Mutating an antibody Fv against a DUF7878 domain-containing protein

The starting design is an antibody Fv that sits with both chains against a DUF7878 domain-containing protein from a Chloroflexota bacterium.

Target sequence: MISIDFRDARIDGRRPTERHEVLLRIVARLVVTDDGTELFAESEFPIVELAQHLWRWLRVGAVNNSGFTYKSMESEQEDLLWFARESDGWSIGSADRKIAAGVRLEEIRTASERFVDRVSVEIPGSLGVPVRDVIVGS

Starting design: VH: QVQLVQSGAEVKKPGASVKVSCKASGYTSSSYGIHWVRQAPGQGLEWIGKIFPGSGKTHFNQKFEDRATLTVDRSTSTVYMELSSLRSEDTAVYYCAKQRRFYLDYWGQGTTVTVSS VL: DIQMTQSPSSLSASVGDRVTITCRTSGNVLFFLAWYQQKPGKAPKLLIYNADALEDAVPSRFSGSGSGTDYTLTISSLQPEDFATYYCQHYYKGRITFGGGTKVEIK

A model of the two together, with the target as the first chain:
Amino acid sequence: MISIDFRDARIDGRRPTERHEVLLRIVARLVVTDDGTELFAESEFPIVELAQHLWRWLRVGAVNNSGFTYKSMESEQEDLLWFARESDGWSIGSADRKIAAGVRLEEIRTASERFVDRVSVEIPGSLGVPVRDVIVGS
Amino acid sequence: QVQLVQSGAEVKKPGASVKVSCKASGYTSSSYGIHWVRQAPGQGLEWIGKIFPGSGKTHFNQKFEDRATLTVDRSTSTVYMELSSLRSEDTAVYYCAKQRRFYLDYWGQGTTVTVSS
Amino acid sequence: DIQMTQSPSSLSASVGDRVTITCRTSGNVLFFLAWYQQKPGKAPKLLIYNADALEDAVPSRFSGSGSGTDYTLTISSLQPEDFATYYCQHYYKGRITFGGGTKVEIK
């Protein structure tokens, strides 16, 4: 079972007061696992921005069987995390690295929903920063 | 431990090209770019461009876009910067540097390129 | 493109002085701004990132502040090892621009 998680969330610099700061100053170690086996990890990942992008994809892209590509405002690297439809299921990757293949869309959708929910609950609880309006508000 | 090791000093004539290498070790992420920055004698830092080693995608300072080429050899974790149609004002120390988010946390030792007739 | 004006271009100071260096941008760079220290014959070293966050192992006498278009590096009590050239740097949509540099010399 695929999981998209994070560890060691922190504020990078001063406490955020602006929308773009909430999106980009809150970082963590992003981790993708399959049944507890770590397939991918990346440090200093902007998890609130990722949650916003996943939320938008869950509303429309996932429903329409469209792929997902996360492009961070900070790096402009096009494919920090991506989901692609292939002939034998779905793949998960980062840049030119395929980190999982043959995955069901429902697994990816469920992992993405849990990630967004976890960010929305744990970041205000542990860091004292409200994030819900940033993630779900446009 | 992250380390960027550059090729040695070069002496070139005007009109020639130079190719400088930057071998990366101590990190495995393809998420961040490798940048090239130069510094002419007694002058400040000037950004040339960057390459994402994973995708090969490049971005350039407009000043260098028509003369600079950035490439990667993924098998050796080595990035190359080639500057063509050299002029005396291209005499500088050339640095490669690793991007972390939107800043440069590790720098190579620098490669001196001297362009003289 | 965003222009960077760094001032002063040079300054003389004594050990123990408070030193302030400024970086002004032609447009809002949010907090995508960093400060570097460079000693002669060496590569630059990152001091401050995200405008106000200290890089690991950087002494607490260094601090960064600012937002929008105006940014400041402060050395609260100058030490002998702080005589160097300092550069600000912004990052915008994959592009980097450096300030002109500030040389801090011993008085």

Binder residues carry H: for the heavy chain or L: for the light chain, and target residues have no prefix. Numbering runs sequentially along each chain. Nothing here is measured in a laboratory: both the structures and the effects of mutations are computed predictions.

The heavy chain faces a largely acidic surface. H:S29 hydrogen bonds to E42, H:R74 and H:R100 form salt bridges with D96 and E44 respectively, and H:R101 hydrogen bonds to the L24 backbone. H:F52 rests against Q77, and H:F102 against E74. On the light chain, L:L30, L:F31 and L:F32 cover the helical residues H20, E21 and L24, while L:D52 pairs with the loop arginines R14 and R25. Each design is made from, and compared with, the best so far, called the template.

Design 1 is H:S30->E + H:F102->Y, and the predicted effect is strongly negative. In the template, H:S30 in CDR-H1 only grazes A95 and D96, and H:F102 in CDR-H3 lies against E74. The mutant cannot be placed reliably on the target, so there are no new contacts to read. Glutamate may be repelled by D96, or the added hydroxyl may not fit near E74, but the two mutations cannot be separated.

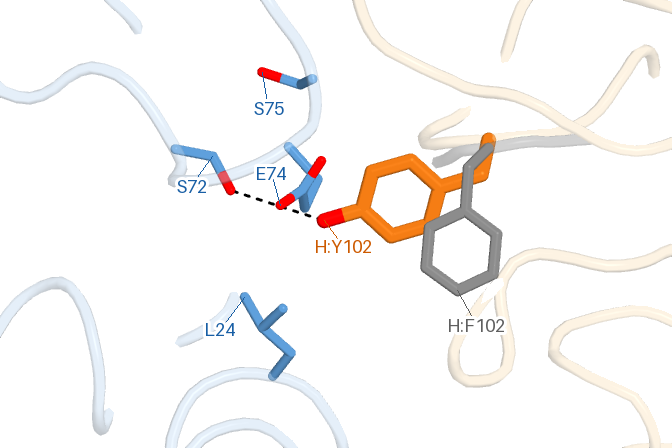
H:F102->Y near target L24, E74 and S75, with the old side chain gray, the new one orange and target residues blue. Throughout, dashed lines are the polar contacts of just the one model drawn; only those that persist from model to model count as bonds in the text.

With L:F31->R + L:Y91->T, design 2, the modelled interface deteriorates sharply. L:F31 in CDR-L1 normally nestles among H20, E21, L24 and R25, and L:Y91 in CDR-L3 leans on E74. No trustworthy arrangement emerges for the mutant. Losing both rings probably removes much of the close fit, and the arginine would bring positive charge near R25.

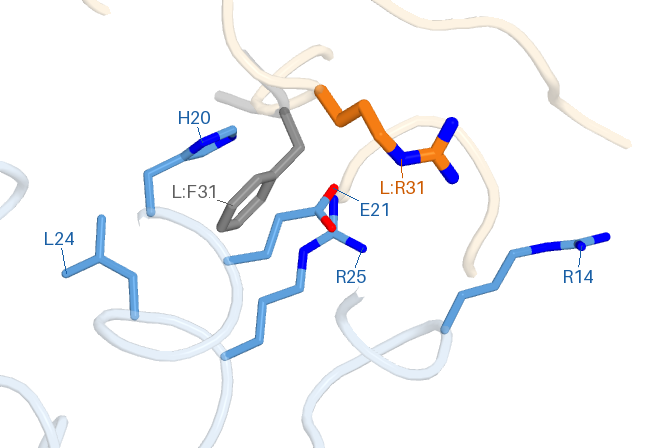
L:F31->R among target R14, H20, E21, L24 and R25.

Design 3, H:S29->F + L:F32->L, has a large negative predicted effect. H:S29 hydrogen bonds to the strand residue E42, which a phenylalanine side chain cannot do. L:F32 covers L24 and M73, where leucine offers less surface. Either change could be responsible, and the mutant's position is too uncertain to tell.

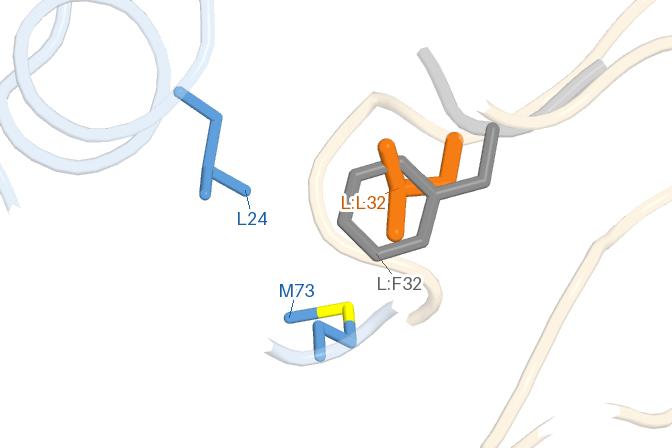
L:F32->L beside target L24 and M73.

Design 4 carries H:F52->Y alone, and the modelled interface is essentially unchanged. This CDR-H2 ring touches Q77 as phenylalanine and E78 as tyrosine, apparently an even trade along one loop. The starting design remains the template.

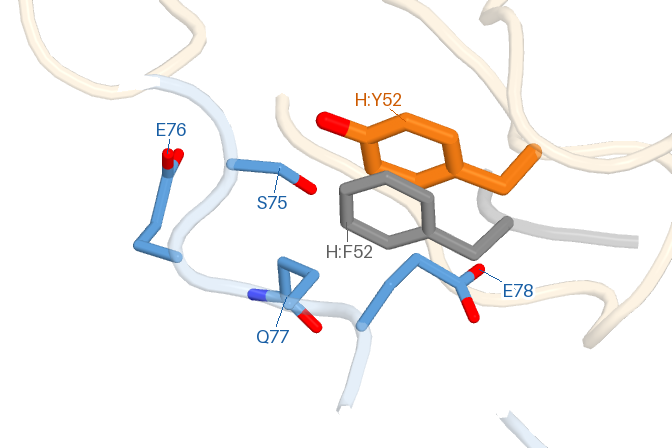
H:F52->Y along target S75, E76, Q77 and E78.

In design 5, H:H59->E + L:Y92->R, the modelled interface improves. H:H59 in CDR-H2 only brushes E76, whereas the glutamate hydrogen bonds to Q77, whose amide is a natural donor to a carboxylate. Nearby, L:Y91 gains a hydrogen bond to the E74 backbone. Neither L:Y92 nor L:R92 keeps a lasting target contact, although arginine may suit the acidic surroundings. Credit belongs to the pair, and both enter the template.

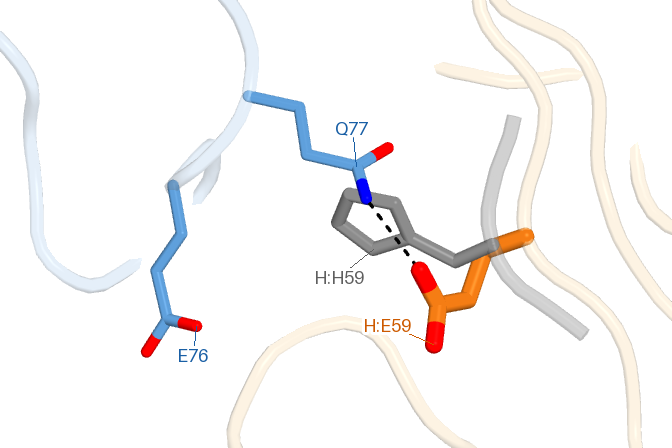
H:H59->E next to target E76 and Q77.

For design 6, L:F31->M + L:D52->E, the predicted effect is strongly negative. L:F31 fits against the helix and R25, while L:D52 in CDR-L2 bridges to both R14 and R25 and hydrogen bonds to the R14 backbone. The mutant has no dependable placement. Hydrophobicity and charge are both conserved, which suggests that shape or reach matters at one or both positions.

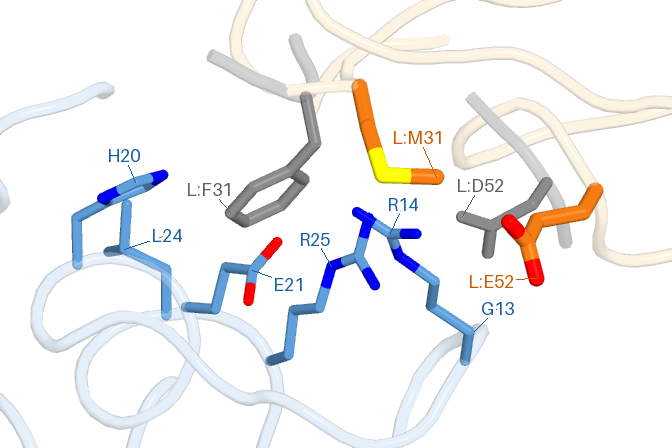
L:F31->M + L:D52->E with target R14, H20, E21, L24 and R25.

Design 7 combines H:G33->S + L:L30->F, and the modelled interface deteriorates greatly. H:G33 has no persistent target contact, and L:L30 rests on H20. Serine might disturb the shape of CDR-H1, or phenylalanine might crowd H20. With no reliable structure for the mutant complex, both remain guesses.

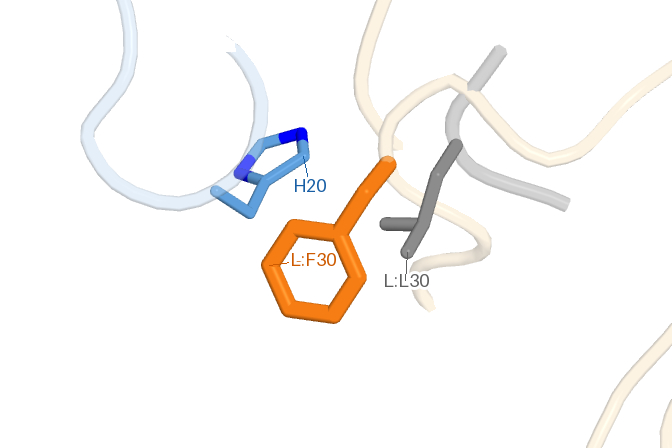
L:L30->F beside target H20.

H:R101->I, design 8, has a large negative predicted effect. In the current template, this CDR-H3 arginine forms salt bridges with D12 and E74, lies along E74 and hydrogen bonds to the L24 backbone. A short, branched, nonpolar isoleucine can supply none of the side-chain polar bonds, and the Fv no longer settles convincingly on the target. This single mutation isolates the arginine, whose reach and charge probably both count.

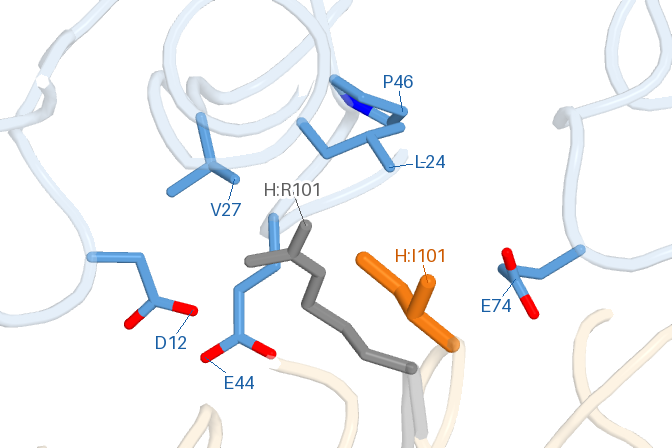
H:R101->I surrounded by target D12, L24, V27, E44, P46 and E74.

Design 9 is H:F102->M, and the predicted effect is positive. Methionine lies against E74 just as phenylalanine does. Its neighbor H:R101 gains a salt bridge with E44 but gives up its L24 hydrogen bond and its close fit against E74, and L:Y91 loses its bond to the E74 backbone. These mixed changes do not clearly explain the gain, though a flexible side chain may let CDR-H3 settle better among the acids. H:M102 joins the template.

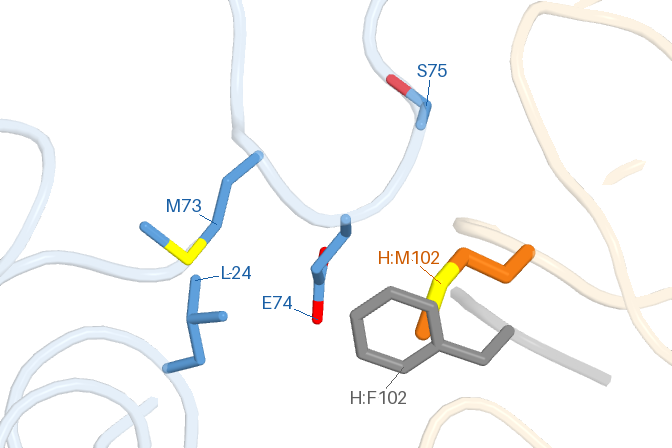
H:F102->M near target L24, M73, E74 and S75.

With H:Y103->R, design 10, the modelled interface improves. The tyrosine's hydrogen bond to E44 becomes a salt bridge, so a neutral partner is replaced by one of complementary charge, the likely source of the gain. Elsewhere, H:S55 gains a hydrogen bond to E78, and H:R101 recovers its L24 bond while losing its bridge to D12. The mutation is carried forward.

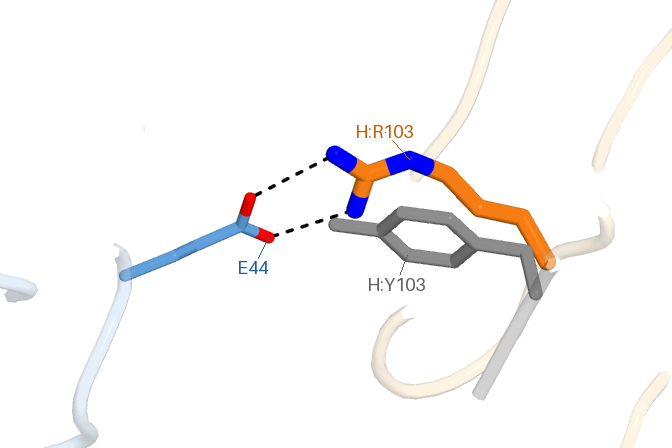
H:Y103->R facing target E44.

Design 11, H:Y32->L + L:D52->N, makes the modelled interface deteriorate sharply. H:Y32 in CDR-H1 hydrogen bonds to E74, whereas leucine finds no stable partner. Asparagine still touches R14 but lacks the aspartate's backbone hydrogen bond and its salt bridge to R25. Around them, H:R101 and L:N50 gain bonds to D12 while losing those to E44 and R25 respectively, and L:Y49 no longer presses against D12. Both mutations remove polar links, so either may account for the loss.

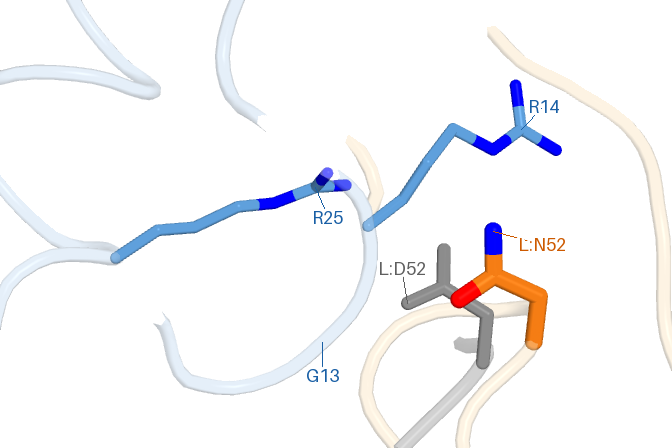
L:D52->N with target G13, R14 and R25.

Design 12 applies H:F52->Y to the newer template, and the predicted effect is about neutral. Both rings lie against Q77 and E78, and the hydroxyl adds no bond to the target. H:R100 picks up a salt bridge with E42 and a hydrogen bond to the S43 backbone, showing that extra contacts need not mean a better design. The template stays as it is.

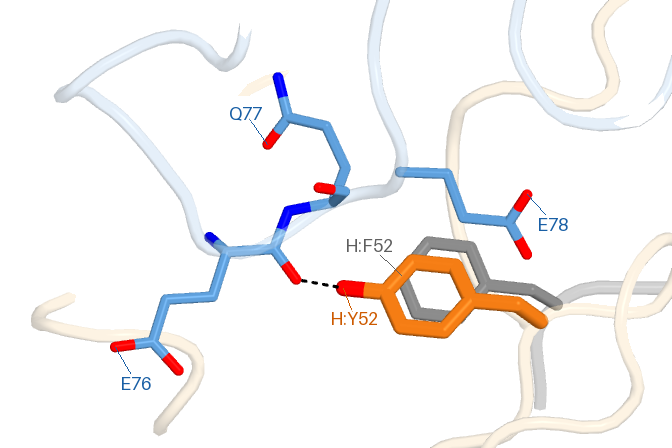
H:F52->Y against target E76, Q77 and E78.

For design 13, H:S31->L + H:F52->N, the predicted effect is positive. In CDR-H1, the serine's hydrogen bond to S94 gives way to leucine contacts with the strand residues E42 and L80, plausibly burying nonpolar surface. Asparagine loses the ring's contact with Q77 but stays against E78 and donates a hydrogen bond to it. L:K93 also gains a salt bridge with E76. Neither mutation is tested alone, and both pass into the template.

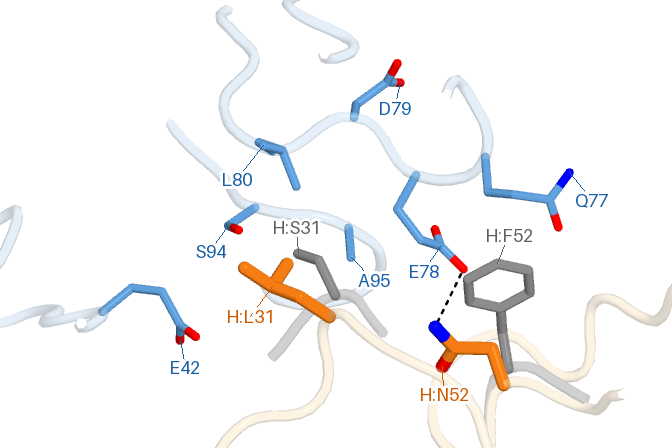
H:S31->L + H:F52->N with target E42, Q77, E78, L80 and S94.

Design 14 carries L:F31->R alone, and the modelled interface deteriorates. Arginine forms a salt bridge with E21, but it gives up the ring's broad contact and sits close to the positive R14 and R25. L:L30 and L:F32 make new contacts with H20, and L:F32 leaves E74. Lost packing and repulsion probably outweigh the bridge. Designs 2 and 6 also fit a preference for the ring, although each includes a second mutation.

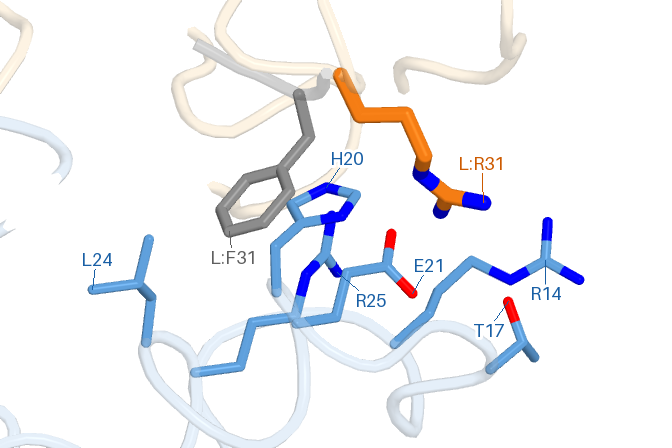
L:F31->R near target R14, H20, E21, L24 and R25.

Design 15 is H:L31->P + L:D52->E, and the predicted effect is strongly negative. Proline keeps the L80 contact but loses E42, and it may constrain the loop. Glutamate keeps the links to R14 but no longer bridges to R25, perhaps because the longer side chain misplaces its carboxylate. H:K57 also loses its bonds to Q77 and E78, and L:K93 its bridge to E76. The loss cannot be assigned to one mutation.

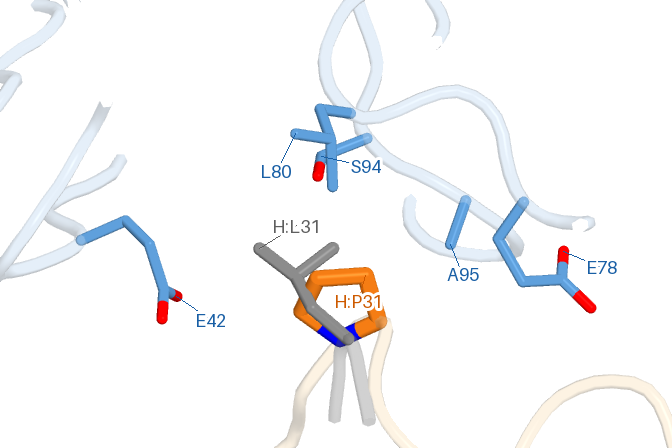
H:L31->P among target E42, E78, L80, S94 and A95.

The best overall is design 13, whose interface is confidently predicted and far better than the starting one. It carries H:S31->L + H:F52->N + H:H59->E + H:F102->M + H:Y103->R + L:Y92->R.

Final design: VH: QVQLVQSGAEVKKPGASVKVSCKASGYTSSLYGIHWVRQAPGQGLEWIGKINPGSGKTEFNQKFEDRATLTVDRSTSTVYMELSSLRSEDTAVYYCAKQRRMRLDYWGQGTTVTVSS VL: DIQMTQSPSSLSASVGDRVTITCRTSGNVLFFLAWYQQKPGKAPKLLIYNADALEDAVPSRFSGSGSGTDYTLTISSLQPEDFATYYCQHYRKGRITFGGGTKVEIK

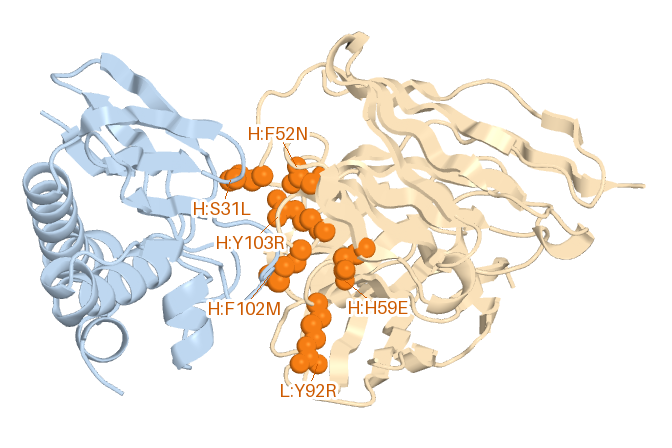
The whole final complex, with the target pale blue, the binder pale orange and the side chains that differ from the start as orange spheres.

Against the acidic part of this target, the predictions favor positive charges and hydrogen bond donors. H:R100, H:R101 and H:R103 together engage E42, E44 and E74, with the flexible H:M102 preferred over phenylalanine in their midst. H:N52, H:S55 and H:K57 meet E78, L:K93 meets E76, and H:S29 bonds to E42, while the nonpolar H:L31 reaches L80.

Around the helix and its neighboring arginines, the predictions favor different chemistry: a hydrophobic cover from L:L30, L:F31 and L:F32, and the short acid L:D52 pairing with R14 and R25. The clearest things to avoid are isoleucine in place of H:R101 and arginine in place of L:F31. Evidence from paired mutations also cautions against lengthening or neutralizing L:D52, resizing L:L30 or L:F32, removing the hydrogen bonds of H:S29 or H:Y32, and replacing H:L31 with proline.